Side-chain replacements in a nanobody designed against a Methanocella DUF2551 protein

The starting design is a nanobody (VHH) of 121 residues, modelled with its CDR loops against a DUF2551 domain-containing protein from Methanocella. All structures and effects described here come from computation, and none has been measured in an experiment. Residues are numbered sequentially along each chain shown, not by an antibody scheme.

Target: MDFVVNEITKRLYEYLATDVHGIRRVVLQAFVKMKSLTADTLHRMLRERGFCITLKQVTAMLGVIHSKLGILHAHKNSYDSRYEYSLKEKYEGIVRKALASI

Starting design: EVQLVESGGGLVQPGGSLRLSCAASGRTDSIAVVGWFRQAPGKGRELVASIDVDIGLTYYPDSVEGRFTISRDNAKRMVYLQMNSLRAEDTAVYYCAALGRSSRGVRYDYWGQGTQVTVSS

Structure prediction before any mutation:
């Protein structure tokens, strides 16, 4: 396991360890389940689960996960300019293990 | 290290309002969550509001839902608790607390000294 993977694993566990609102685990579970997600889709899913969260907050959360955890691919669709996010395959097992440990 | 200082407590009549403030200083970039807790005489500490400092997501228990609002002013390094429609059972010492980003759990690491809120006719 290389140095980059070890650092990302540490950040992931810290991210989940401080999940006082319970939303971070739901978001990561969604990424394990889905091929890709947009902010709009994730926002709808979170609202349906009873989270009082805005689209702007969902977009900010995706940005934090992408830039600080480094576990997502981000792809800008050339047709509608929306970002689609997907979990990097090499981190799927680590994310599943982290979710199981909480 | 983070220091937290509460202010804004006092005596208020039932149905009244108060706004509590929490000033944070020190390594405030290490804070992940800020919460307000209260402790009434003879009872344990109870969380009444929390806010994620990155995205602004909030939580309230049923006992205060719709009456209390937590908010943050990033520029001033302040967190506020607006308390409306106050009741006698809201009488307590109110504490501001912070959870660090590197915490190993959801137990808050930093605590203020508290501010008294008394709701009495």
């Amino acid at each position: 396991m290389d140095f980059v993977v070890n650092e990302i694993t540490k950040r992931l566990y810290e991210y989940l360890a401080t999940d006082v609102h319970g939303i971070r685990r739901v978001v990561l579970q969604a990424f394990v389940k889905m091929k890709s997600l947009t902010a709009d889709t994730l926002h709808r899913m979170l609202r349906e689960r009873g989270f009082c969260i805005t689209l702007k907050q969902v977009t900010a959360m995706l940005g934090v996960i992408h830039s600080k955890l480094g576990i997502l691919h981000a792809h800008k669709n050339s047709y509608d300019s929306r970002y689609e996010y997907s979990l990097k395959e090499k981190y799927e097992g680590i994310v599943r293990k982290a979710l199981a440990s909480i | 290290e983070v220091q937290l200082v509460e202010s804004g407590g006092g005596l208020v009549q039932p149905g009244g309002s108060l706004r509590l403030s929490c000033a944070a200083s020190g390594r405030t970039d290490s804070i992940a969550v800020v919460g307000w807790f209260r402790q009434a005489p003879g009872k344990g500490r109870e969380l009444v509001a929390s806010i994620d400092v990155d995205i602004g997501l909030t939580y309230y228990p049923d006992s205060v839902e719709g009456r209390f609002t937590i908010s943050r002013d990033n520029a001033k390094r302040m967190v506020y608790l607006q308390m409306n429609s106050l009741r006698a059972e809201d009488t307590a010492v109110y504490y501001c607390a912070a959870l660090g980003r590197s915490s190993r759990g959801v137990r808050y690491d930093y605590w203020g000294q508290g501010t008294q809120v008394t709701v009495s006719s």

CDR2 supplies the polar links. Binder S50 forms a hydrogen bond with target H21, binder D52 forms a salt bridge with target R24, and the backbone of binder I55 and G56 is hydrogen-bonded to target Q57. The I55 side chain rests on the target's helical A60 and M61, while binder L57 lies against target H21, I23 and I53. Binder V33 in CDR1 and V106 in CDR3 both meet V20 in a target loop. Also in CDR3, L99 touches target T18, and R101 sits near the similarly charged target K68. Each variant is made from the best design so far, called the parent, and compared with it.

(1) The binder bearing S50T and S103L is predicted to engage the target far less tightly than the parent does. In the parent, binder S50 hydrogen-bonds to target H21, and binder S103 only grazes target A17 and T18. Threonine keeps the hydroxyl but adds a branch, while leucine puts a larger, nonpolar group in CDR3. The variant has no reliable placement on the target, and the loss cannot be assigned to either replacement alone.

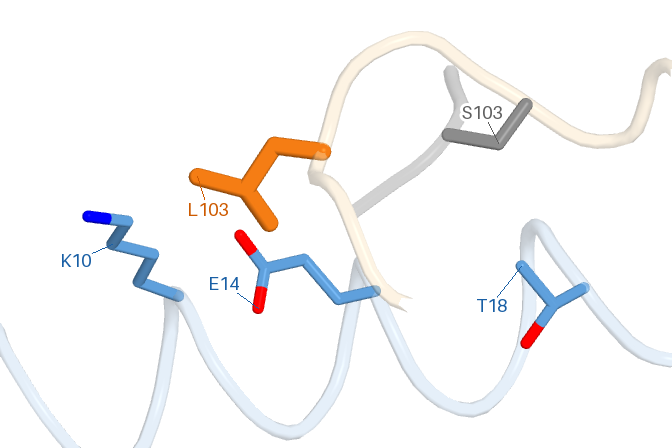
S103L near target K10, E14 and T18, with the variant laid onto the parent's pose; in the close-ups, old side chains are gray, new ones orange and target residues blue. In every panel, a dashed line is a polar contact in that particular model; the text goes by what most predictions agree on, which may be fewer bonds.

(2) The computed effect of D52W on binding is strongly unfavorable. Binder D52 pairs its carboxylate with target R24, whereas tryptophan is uncharged and much bulkier. No dependable pose emerges for the variant, so loss of the salt bridge and crowding are both plausible causes. The starting design remains the parent.

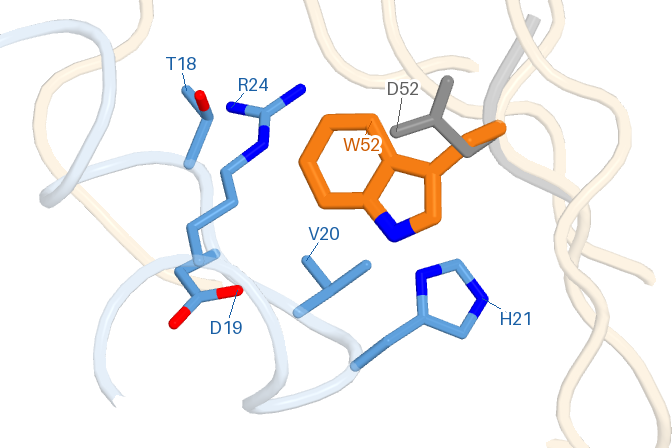
D52W, laid onto the parent's pose, with target T18, D19, V20, H21 and R24.

(3) Against the parent, S50H is predicted to leave binding essentially unchanged. Histidine keeps the hydrogen bond that serine makes to target H21, and its ring also lies against target V20 and H21. Elsewhere, binder D54 gains a salt bridge to target K68 and binder S102 a hydrogen bond to target E14. The contacts do not explain why these additions bring no net benefit. Position 50 appears to have room for a larger polar residue, but serine is retained.

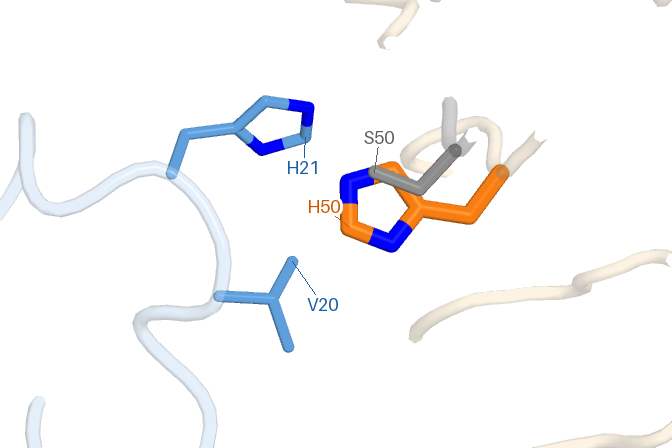
S50H beside target V20 and H21.

(4) L99V, when placed in the parent, shifts predicted binding favorably. Valine touches target T18 as leucine does, and the new contacts appear farther along CDR3. Binder V106 now reaches T18 too and forms a backbone-to-backbone hydrogen bond with target A17. The shorter side chain may let the loop settle closer to the target helix while still filling the space beside T18. This variant becomes the parent.

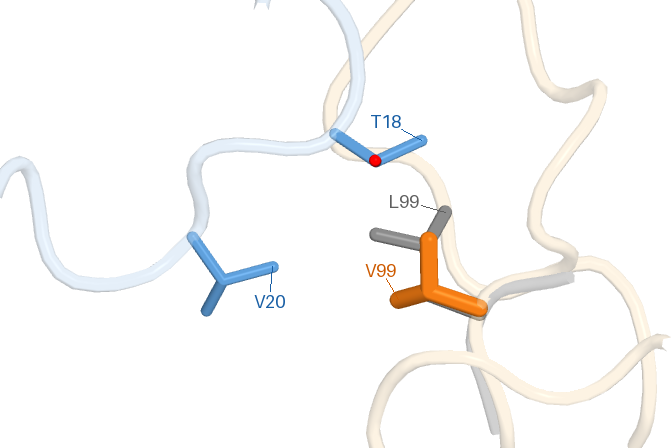
L99V beside target T18 and V20.

(5) In silico, the affinity of the V99A variant declines sharply relative to the parent. Binder V99 rests on target T18, but alanine keeps no consistent contact with the target. Binder V33 also loses target V20, the hydrogen bond from binder S50 to target H21 disappears, and binder R101 is no longer near target K68. Position 99 seems to need enough bulk to support the surrounding interface, with valine the best fit of the three sizes examined. V99 stays.

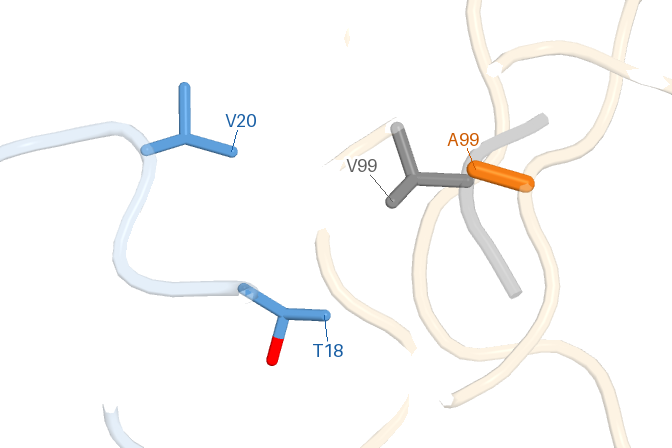
V99A with target T18 and V20.

(6) The binder bearing G100D is expected to hold the target less tightly than the parent does. Both glycine and aspartate make only marginal contact with target T18, but in the variant binder V106 loses its contact with that residue. The effect is therefore probably indirect, with the charged side chain altering how CDR3 lies. The replacement is not kept.

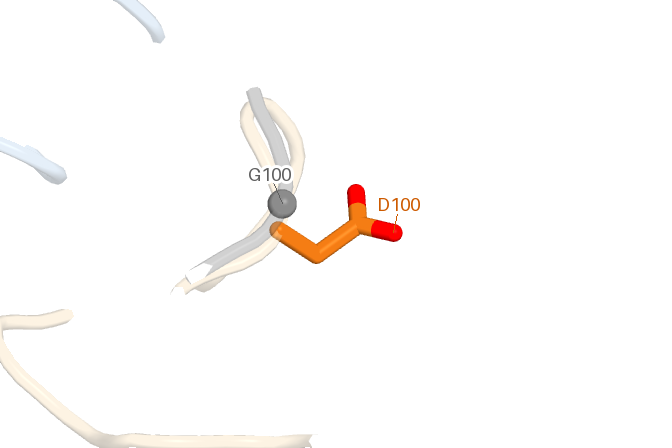
G100D, with no target residue close enough to be drawn.

(7) For R101A, the predicted effect on binding is strongly unfavorable. Binder R101 lies near target K68, so removing its positive charge might be expected to relieve repulsion. The alanine variant, however, cannot be placed on the target with confidence. The parent's contacts do not account for this result, and R101 is retained.

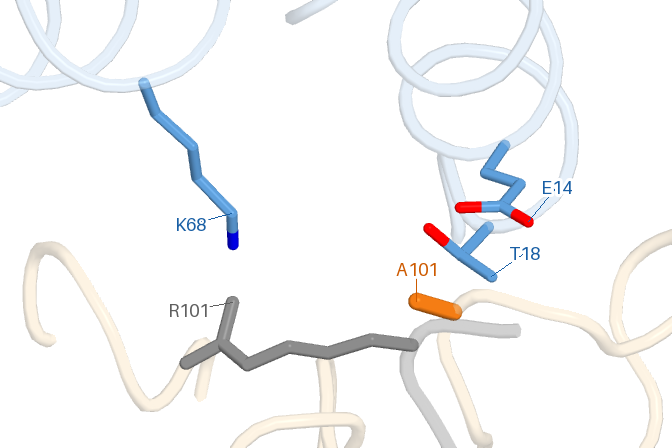
R101A with target E14, T18 and K68.

(8) Compared with the parent, I55V is predicted to give a much poorer binder. Valine contacts the same target residues as isoleucine, A60 and M61, so the contacts alone do not explain the size of the loss. One possibility is that isoleucine's extra carbon is needed to cover this nonpolar patch of helix closely. The parent keeps I55.

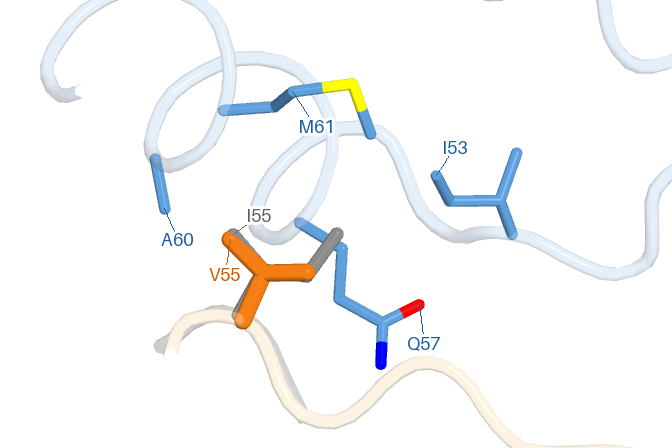
I55V with target I53, Q57, A60 and M61.

(9) L57Y and V106T, placed together in the parent, shift computed binding favorably. Binder Y57 keeps leucine's contacts with target H21, I23 and I53 and extends to target C52, as suits a broad ring on a largely nonpolar surface. Binder T106 retains target T18 and V20 and adds D19, a polar neighbor for its hydroxyl, but lacks valine's backbone hydrogen bond to target A17. Binder V33 also gains target H21, binder V99 gains target V20, and binder R101 now lies near target R24 instead of K68. This variant does not separate the two replacements, and both pass into the new parent.

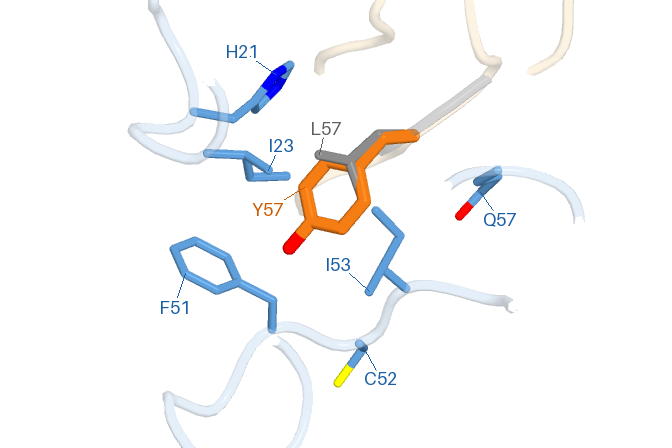
L57Y with target H21, I23, F51, C52, I53 and Q57.

(10) The modelled affinity of the D52N variant falls far below that of the parent. Asparagine is close to aspartate in size and shape but cannot form the salt bridge with target R24, and the variant finds no well-defined pose. Since this conservative replacement fares badly, as tryptophan does, the negative charge is probably what matters at binder position 52. D52 stays.

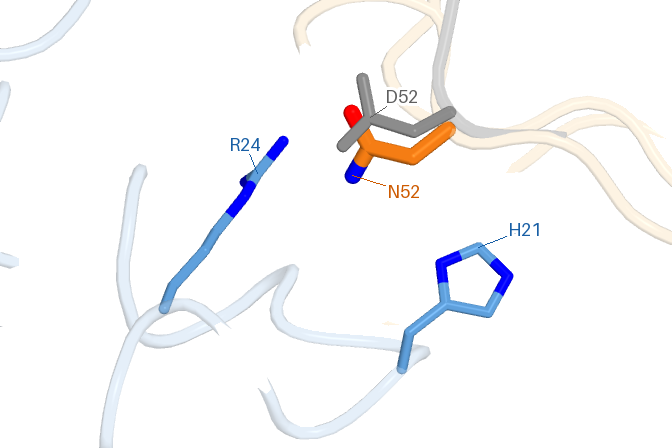
D52N, laid onto the parent's pose, with target H21 and R24.

(11) The binder bearing Y57G is predicted to engage the target much more weakly than the parent does. Glycine removes the whole side chain that covers target H21, I23, C52 and I53, and it makes the CDR2 backbone more flexible. The variant's position on the target is uncertain, consistent with this side chain serving as an anchor. The parent is unchanged.

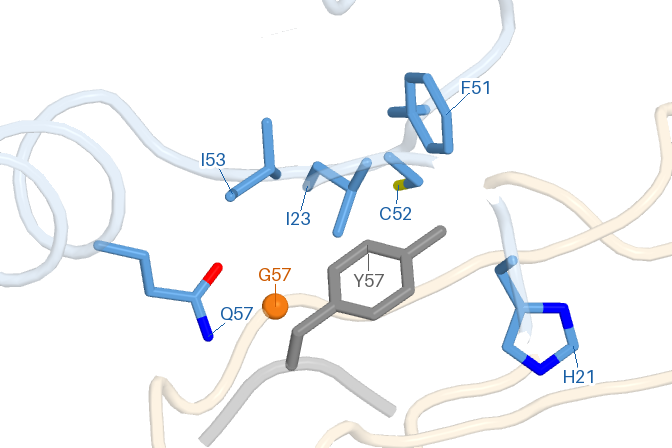
Y57G with target H21, I23, F51, C52, I53 and Q57.

(12) The combined effect of Y57R and T106Y on predicted binding is strongly unfavorable. Arginine brings a charge to the mostly nonpolar target patch around I23, C52 and I53. Tyrosine puts a large ring where the compact binder T106 meets target T18, D19 and V20. No reliable pose is obtained, and either replacement or both could be responsible. Neither is carried forward.

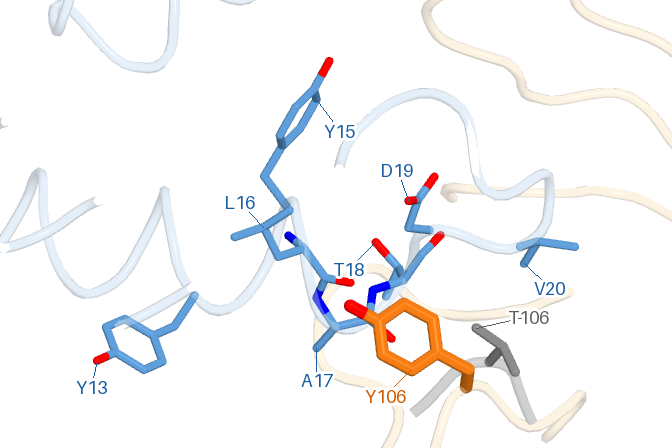
T106Y, laid onto the parent's pose, with target Y13, Y15, L16, A17, T18, D19 and V20.

(13) Against the parent, A32V is predicted to yield a better binder. Alanine at this CDR1 position scarcely reaches target T18, whereas valine sits firmly against it. Binder R101 also ceases to lie near the positively charged target R24. The added methyl groups probably fill a small gap beside T18, and reduced repulsion may contribute. This variant becomes the parent.

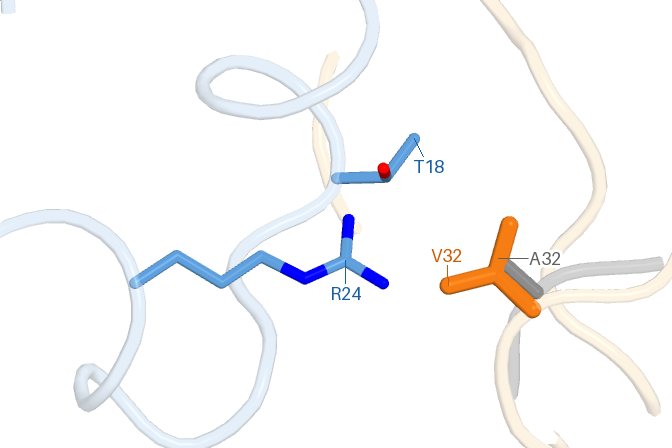
A32V with target T18 and R24.

(14) R101S, when placed in the parent, leaves predicted binding about where it was. In this parent, binder R101 is again near target K68, while serine only brushes target E14 and T18. Arginine is thus dispensable here, so the earlier loss with alanine cannot simply reflect a need for positive charge. Serine's polarity or the intervening replacements may account for the difference, but the contacts do not settle it. R101 is kept.

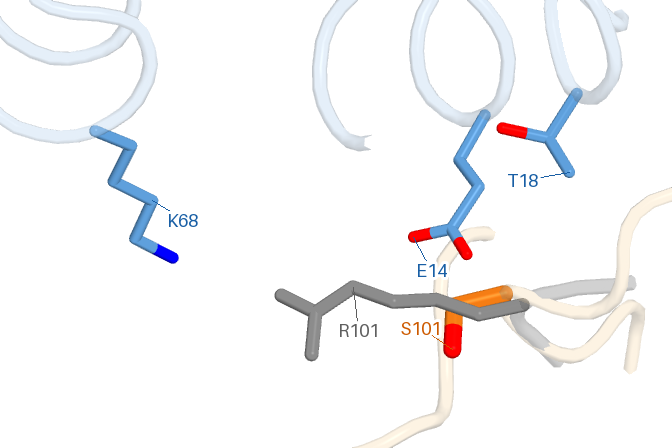
R101S with target E14, T18 and K68.

(15) In silico, the variant carrying G56H and Y57I has far lower affinity than the parent. Binder G56 hydrogen-bonds through its backbone to target Q57, and binder Y57 in this parent covers target F51 as well as H21, I23, C52 and I53. Histidine may disturb a backbone shape that glycine permits, and isoleucine offers less surface than the ring. The variant has no trustworthy pose, and the two effects cannot be separated. Both replacements are discarded.

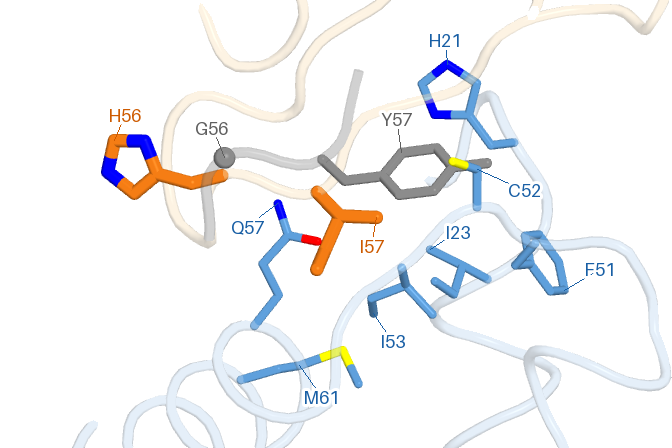
G56H and Y57I with target H21, I23, F51, C52, I53, Q57 and M61.

(16) The binder bearing G100S and G105S is predicted to engage the target more tightly than the parent does. Like the glycines, the serines make only slight contact, position 100 with target T18 and position 105 with target A17 and T18. The gains lie nearby, as binder R104 comes against target E14 and forms a salt bridge with it, and binder T106 makes a backbone-to-backbone hydrogen bond with target A17. The less flexible serines may hold CDR3 in a shape that suits the helix, although neither can be credited alone. The pair is carried forward.

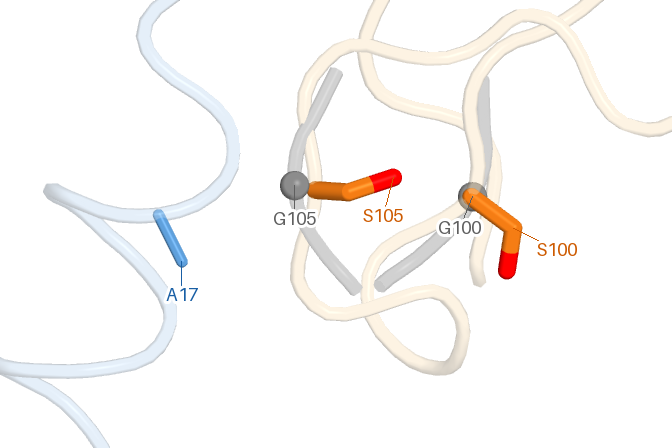
G100S and G105S, with target A17.

(17) The computed effect of R104F on binding is roughly neutral. Phenylalanine gives up the salt bridge between binder R104 and target E14, but it still lies against E14 and also reaches target A17. Added nonpolar contact may offset the lost charge pair, which suggests that this salt bridge is more replaceable than the one to target R24. The parent keeps R104.

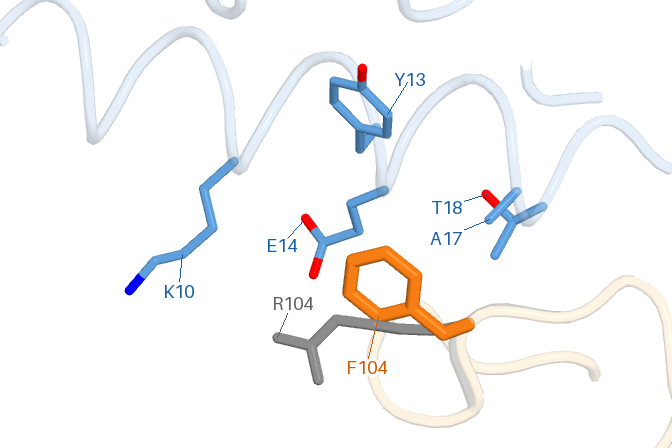
R104F with target K10, Y13, E14, A17 and T18.

(18) Relative to the parent, Y57L is predicted to give a poorer binder. Restoring the starting leucine preserves the contacts with target H21, I23 and I53 but loses those with F51 and C52. Binder R104 also comes near the similarly charged target K10. This variant isolates one of the replacements made in variant 9 and shows that tyrosine contributes in the present parent, probably through its longer reach. Y57 stays.

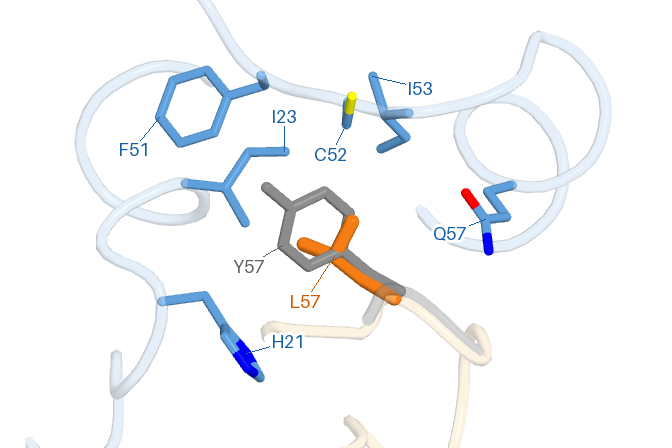
Y57L with target H21, I23, F51, C52, I53 and Q57.

The best design overall is variant 16, which differs from the start by A32V, L57Y, L99V, G100S, G105S and V106T. It is predicted to bind far better than the starting design, and its interface is modelled with confidence.

Final design: EVQLVESGGGLVQPGGSLRLSCAASGRTDSIVVVGWFRQAPGKGRELVASIDVDIGYTYYPDSVEGRFTISRDNAKRMVYLQMNSLRAEDTAVYYCAAVSRSSRSTRYDYWGQGTQVTVSS

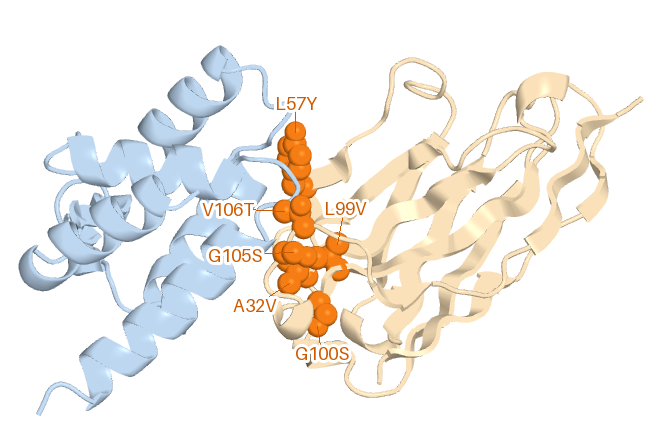
The whole final complex, with the target in pale blue, the binder in pale orange and the side chains that differ from the start as orange spheres.

For this target, the predictions favor a CDR2 with an aspartate at binder position 52 facing target R24, isoleucine at 55 over target A60 and M61, and tyrosine at 57 across target H21, I23, F51, C52 and I53. Serine or histidine at binder position 50 can supply the hydrogen bond to target H21. Binder G56, whose backbone bonds to target Q57, is present in every favored design but is not tested alone.

Around target T18 and V20, the predictions favor compact, branched side chains, with valine at binder positions 32 and 99 alongside the unchanged V33 and with T106, which enters only as part of a pair. Serines at binder positions 100 and 105 are favored together, apparently by shaping CDR3 against target E14 and A17. Position 104 accepts arginine or phenylalanine, and 101 accepts arginine or serine.

The predictions disfavor removing the charge at binder position 52, shortening the side chain at 55 or 57, placing alanine at 99 or 101, and placing aspartate at 100. The pairs S50T with S103L, Y57R with T106Y, and G56H with Y57I are also disfavored, although the share of each replacement remains unknown.